A minibinder against a DUF1801 domain-containing protein

The starting design was a 78-residue helical minibinder that lay with its third helix against the target, a DUF1801 domain-containing protein from Bacteroidota. All structures and binding effects here were computed, not measured.

Target sequence: MTNSKLFDKLKSLLKIYEPQLSVVHDKPTNYYLNTAANEKNKKGEFFAAVQVKKNYIAFHLMPVYYYPDLLSTIGDDLKKRMQGKSCFNFNQVEDELFDELSKIITLSFNQYIEFGRISLK

Starting binder: DQEAAARYYRELIGKLEDLVKRNPDSKALGRVKAVIKYAEKAFKEKNIDSNIFAKIDFSLFDLIDEVKDEEAAALAAQ

The two are predicted to dock like this:
Amino acid sequence: MTNSKLFDKLKSLLKIYEPQLSVVHDKPTNYYLNTAANEKNKKGEFFAAVQVKKNYIAFHLMPVYYYPDLLSTIGDDLKKRMQGKSCFNFNQVEDELFDELSKIITLSFNQYIEFGRISLK
Amino acid sequence: DQEAAARYYRELIGKLEDLVKRNPDSKALGRVKAVIKYAEKAFKEKNIDSNIFAKIDFSLFDLIDEVKDEEAAALAAQ
């Protein structure tokens, strides 16, 4: 029950970009977004996902793998939630961290536009 | 880059192999072997796009979680 509120809150951080992306999955446990095909990338590529796990929710943000300098924009507390090169794990709502997460999502999206991985419609 | 990705996931594969070595009756053993084979083929071909990367990443962490849960359950039953 509490995980559904956490899931919805994390999903909402991505929802505003959905019109510019391709929805691969949109389920109560898995919100999964690709970029759309464009001139530079004829196949969509994985962009971000929110996925329910047994004891946590995984927030995947693929741009931070390709552009790790983006991680310089977040504080140590958010960095400590990382698993692997592109995933942030949460087990409760943390509004201050989610404000930071929202900002790095925006920077990630803009970075992908700048390098032609996303084309605005 | 492809080399950095391969090095990162080789280390993660090592962790998973150690976990299944400690848990030889794991229900995940067949899937662990399949994911490792898939990942090593992708690294050898040096053709890992983000969709292949996501499949490898998600599968490895899901299997690590599963084997850790099995290990914890076995310890609790002692």

Along that helix, the binder's Ser50, Phe53, Ala54, Phe58 and Phe61 covered a surface rich in aromatic side chains. Farther on, its Asp62, Asp65 and Asp69 met the target's Lys53, Tyr56 and Lys54, respectively. The binder's first helix contributed Tyr8, and a loop contributed Asp49. Each round was judged against the parent sequence, the best design up to that point.

The first round changed the binder's serine 50 to proline. The serine had hydrogen-bonded to the backbone of target Phe46 and rested against Tyr66. Carrying this swap, the binder was predicted to bind far worse than the parent sequence. No reliable pose emerged, plausibly because proline has neither a hydroxyl nor a backbone NH to donate a hydrogen bond.

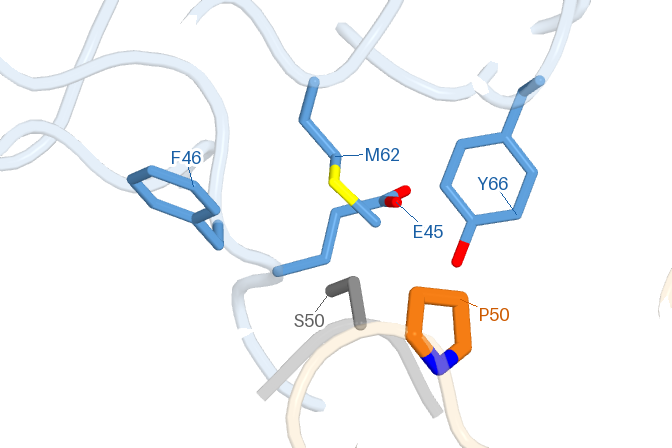
Serine 50 to proline, overlaid on the parent pose, with the old side chain gray, the new one orange, and target residues including Phe46 and Tyr66 blue. The close-ups each come from a single predicted structure, whose polar contacts are dashed; the discussion ignores those that don't recur across predictions.

Next came aspartate 49 to lysine, at a loop residue that formed a salt bridge with target Lys43. Once this swap was made, the binder was expected to grip far more loosely. It could not be placed with confidence, and a positive charge facing Lys43 was probably repelled.

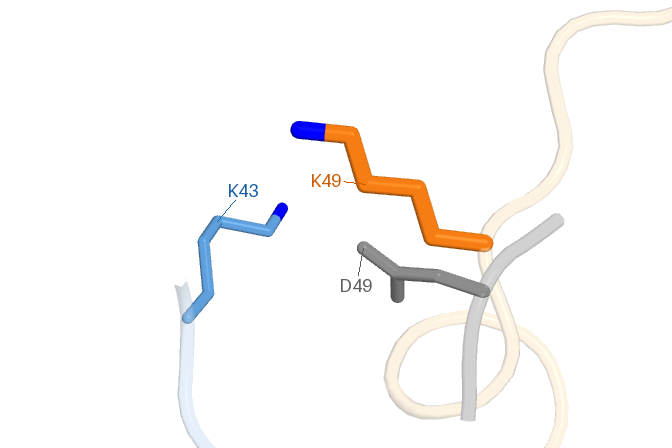
Aspartate 49 to lysine, overlaid on the parent pose beside target Lys43.

The third round changed phenylalanine 58 to isoleucine, where the ring had touched the target's Tyr32, Phe46, Gln51 and His60. The prediction was a far better binder, and this became the parent sequence. Ile58 touched only His60, while binder Asn51 gained a hydrogen bond to target Asn34 and the Asp49 salt bridge disappeared. Removing a bulky, rigid ring may have let the helix settle more comfortably.

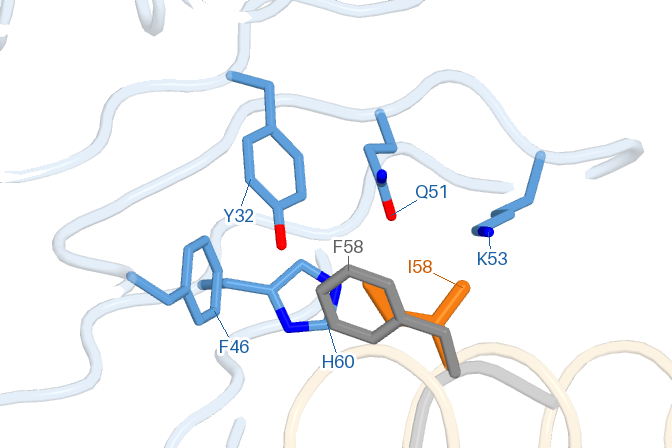
Phenylalanine 58 to isoleucine among target Tyr32, Phe46, Gln51 and His60.

Round four combined alanine 5 to tyrosine with isoleucine 48 to leucine. Ala5, in the first helix, had grazed target Tyr65, and the loop residue Ile48 had no lasting target contact. Computed binding decreased, and the pair was dropped. Tyr5 lay against Tyr65 and made a backbone hydrogen bond with it, while Leu48 stayed clear. These contacts did not explain the loss, and neither swap could be blamed alone.

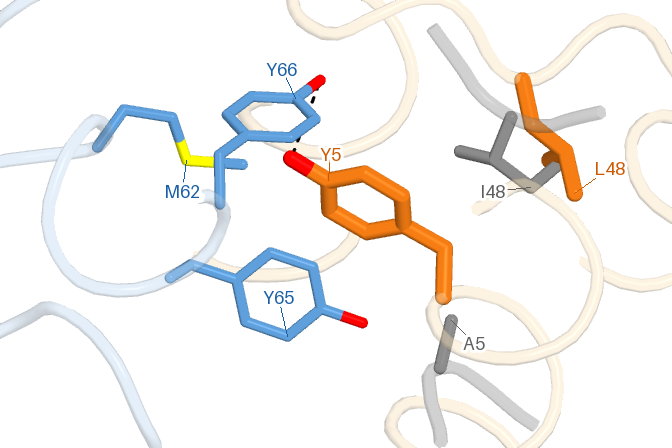
Alanine 5 to tyrosine and isoleucine 48 to leucine, with target Met62, Tyr65 and Tyr66.

Round five changed isoleucine 48 to histidine, at the same loop position just off the interface. Compared with the parent sequence, the variant showed a large loss of predicted affinity. His48 brushed target Tyr66 and binder Ala5 settled against target Tyr65, but binder Asn51 lost its bond to Asn34. The isoleucine may have helped position the start of the third helix.

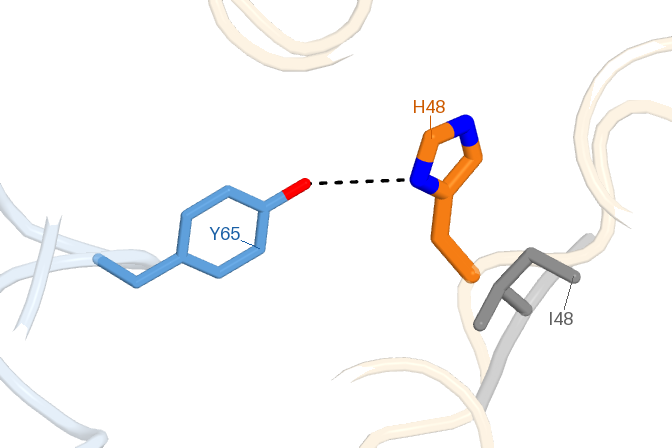
Isoleucine 48 to histidine, with target Tyr65.

Round six paired isoleucine 36 to valine, in the second helix, with isoleucine 52 to valine, in the third. Neither isoleucine had consistently touched the target. For this variant, modelled binding improved, and both swaps were carried forward. The valines also stayed off the interface, but binder Ala5 now met target Tyr65, and binder Tyr8 hydrogen-bonded to the backbone of target Gly84. The pair perhaps altered how the binder's helices fitted together.

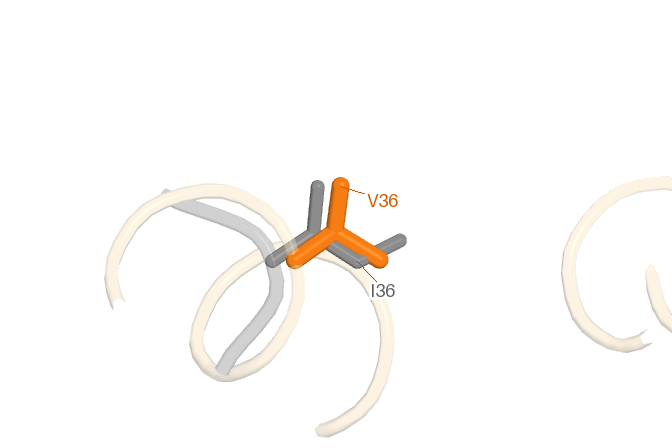
Isoleucine 36 to valine, with no target residue near enough to draw.

Round seven changed phenylalanine 61 to tyrosine, where the ring lay over target Gln83 and Gly84. With tyrosine, the binder was predicted to bind about as well as the parent sequence, which was retained. Tyr61 kept only the Gln83 contact, and binder Ser50 gained packing against target Phe46 and Met62. The site apparently tolerated a hydroxyl without rewarding it.

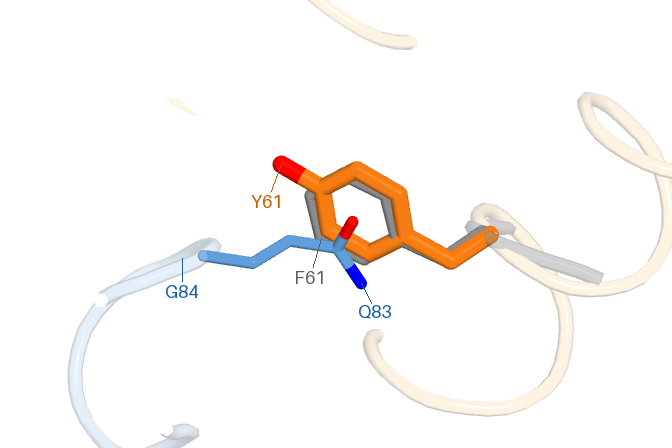
Phenylalanine 61 to tyrosine beside target Gln83 and Gly84.

Round eight returned isoleucine 58 to phenylalanine, replacing the side chain that rested on target His60. With that swap made, the expected grip was far looser. The ring regained target Tyr32, Phe46 and Gln51, but binder Phe53 lost target Met62, and binder Asn51 traded a bond to the target's Gly44 backbone for one to Tyr32. Again, the ring seemed to make its contacts at the expense of the overall fit.

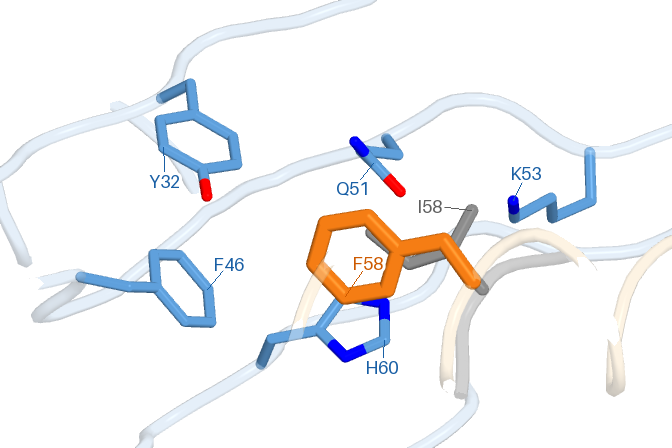
Isoleucine 58 to phenylalanine among target Tyr32, Phe46, Gln51 and His60.

Round nine changed phenylalanine 61 to valine, at the contact with target Gln83 and Gly84. The model made this a far poorer binder and found no dependable pose. A short, branched side chain probably could not cover the surface that a flat ring had.

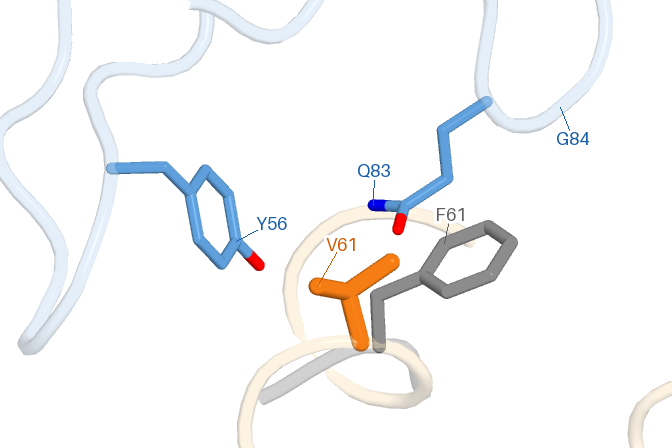
Phenylalanine 61 to valine, overlaid on the parent pose near target Tyr56, Gln83 and Gly84.

Round ten changed isoleucine 58 to alanine, opposite target His60. The computed effect on binding was a large decrease, and the binder's placement became uncertain. Although isoleucine had outdone the larger phenylalanine, a lone methyl group was presumably too little to fill the site.

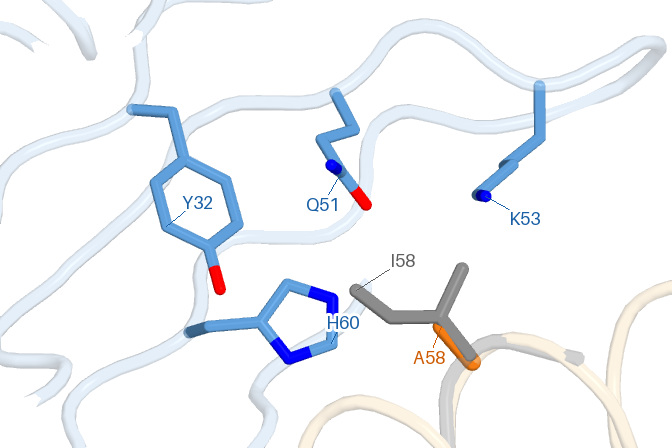
Isoleucine 58 to alanine, overlaid on the parent pose near target Tyr32, Gln51 and His60.

In round eleven the swap was aspartate 65 to methionine. The aspartate had both leaned on target Tyr56 and hydrogen-bonded to it. Relative to the parent sequence, predicted affinity fell sharply. Met65 touched target Tyr56 and Gln83 without that bond, and despite gains elsewhere, the binder's first helix lost its contacts with target Tyr65 and Gly84. Nonpolar packing seemed a poor substitute for the carboxylate.

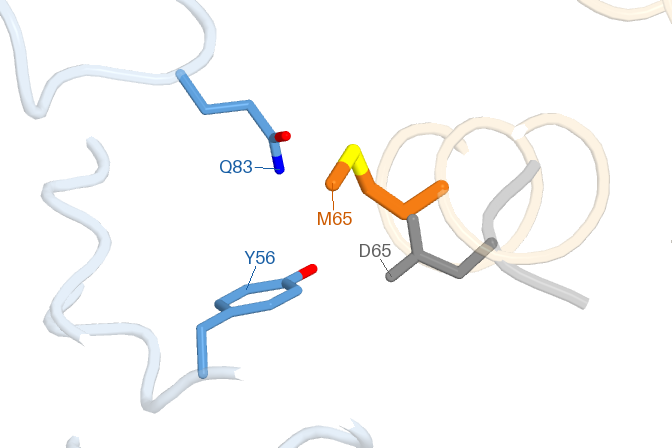
Aspartate 65 to methionine beside target Tyr56 and Gln83.

Round twelve changed phenylalanine 61 to leucine, again over target Gln83 and Gly84. For this variant, modelled binding deteriorated greatly. Leu61 reached only Gln83, the pose shifted, and although new contacts formed, binder Ser50 lost its bond to the target's Phe46 backbone. Since tyrosine had also given up Gly84 without penalty, the missing aromatic ring was the likelier cause.

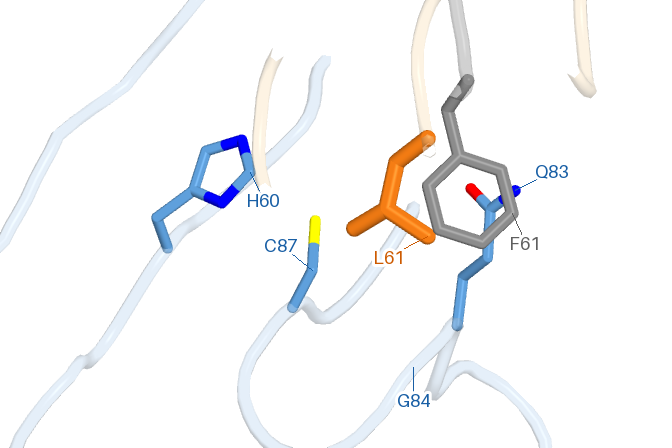
Phenylalanine 61 to leucine among target His60, Gln83, Gly84 and Cys87.

Round thirteen changed tyrosine 9 to leucine in the first helix, where the tyrosine hydrogen-bonded to the backbone of target Lys85. Carrying leucine, the binder was predicted to bind better, and it became the parent sequence. Leu9 made no persistent target contact, and the Ala5 contact and Tyr8 hydrogen bond from round six were lost. However, binder Asn51 gained a bond to the target's Phe46 backbone, so releasing the first helix may have let the third sit better.

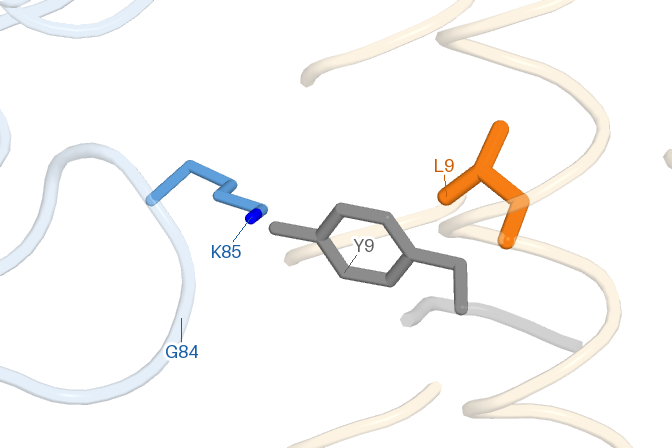
Tyrosine 9 to leucine near target Gly84 and Lys85.

Round fourteen combined serine 50 to aspartate with aspartate 65 to leucine. The serine had engaged the target's Phe46 backbone and Tyr66, and the aspartate had engaged Tyr56. Once both were replaced, the binder was expected to hold far more loosely, and no trustworthy pose was found. Each swap removed a hydrogen-bonding partner for the target, so either or both could have been responsible.

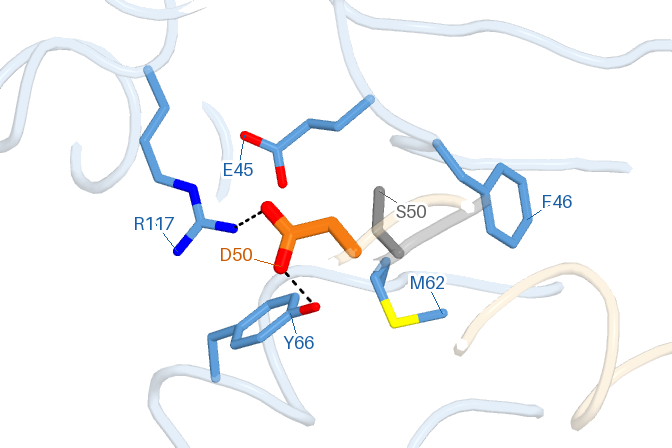
Serine 50 to aspartate among target Glu45, Phe46, Met62, Tyr66 and Arg117.

Round fifteen changed tyrosine 8 to lysine, where the ring had rested on target Gly84 and Lys85. The prediction was a much poorer binder, with no well-defined placement. Losing the ring and bringing a positive charge near Lys85 may both have hurt.

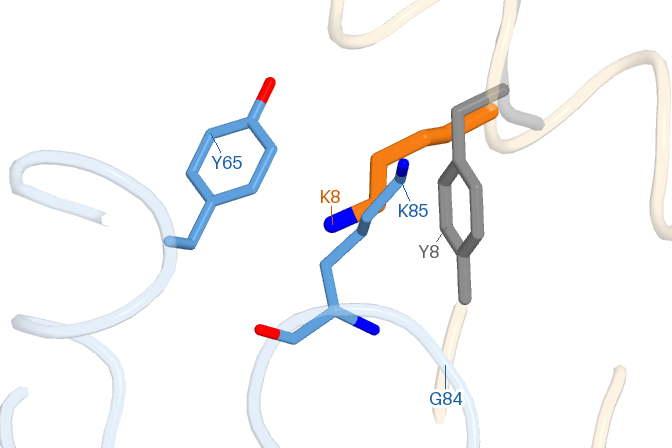
Tyrosine 8 to lysine, overlaid on the parent pose near target Tyr65, Gly84 and Lys85.

Round sixteen combined valine 36 to isoleucine, away from the interface, with isoleucine 58 to methionine, at the contact with target His60. Computed binding was essentially unchanged, and the parent sequence stayed. Ile36 remained clear of the target, while Met58 reached Tyr32, Phe46, Gln51 and His60, just as phenylalanine had. That suggested the ring's rigidity or shape had been the trouble, though the accompanying swap could have masked an effect.

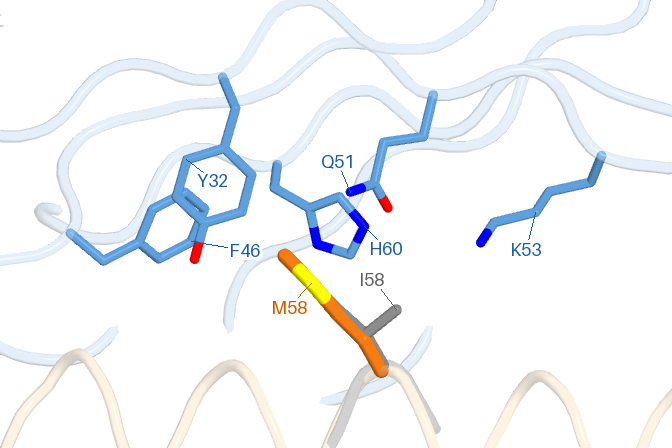
Isoleucine 58 to methionine among target Tyr32, Phe46, Gln51 and His60.

The best design was therefore that of round thirteen, carrying tyrosine 9 to leucine, isoleucine 36 to valine, isoleucine 52 to valine and phenylalanine 58 to isoleucine. Its interface was modelled with confidence, and it was predicted to bind far better than the starting design.

Final binder: DQEAAARYLRELIGKLEDLVKRNPDSKALGRVKAVVKYAEKAFKEKNIDSNVFAKIDISLFDLIDEVKDEEAAALAAQ

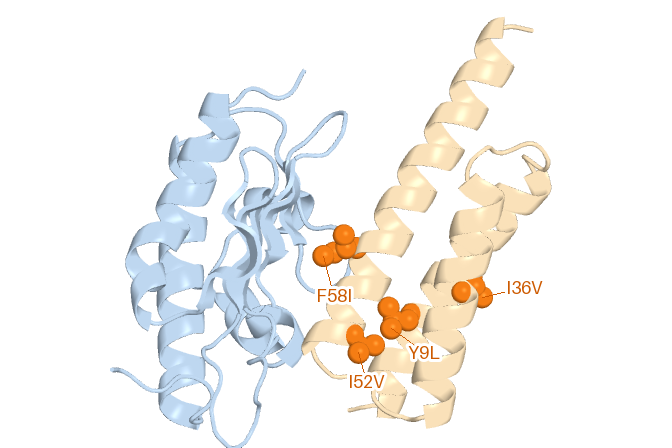
The final complex, with the target pale blue, the binder pale orange, and side chains that differ from the start as orange spheres.

Overall, the predictions favored an interface carried by the binder's third helix, with a medium-sized, nonaromatic hydrophobic residue at 58 against target His60 and an aromatic ring at 61 against target Gln83. At one end, they favored Ser50 and Asn51 hydrogen-bonding to the target's backbone, with Phe53 and Ala54 packed nearby. At the other, they favored Asp65 bonding to target Tyr56, between the salt bridges of binder Asp62 and Asp69. Positions 51, 53, 54, 62 and 69 were never varied, so their roles rested on contacts alone.

Elsewhere in the binder, the predictions favored keeping Tyr8 and Ile48, with leucine at 9 and the valine pair at 36 and 52. They argued against proline at 50, lysine at 8 or 49, phenylalanine or alanine at 58, valine or leucine at 61, and a nonpolar side chain at 65.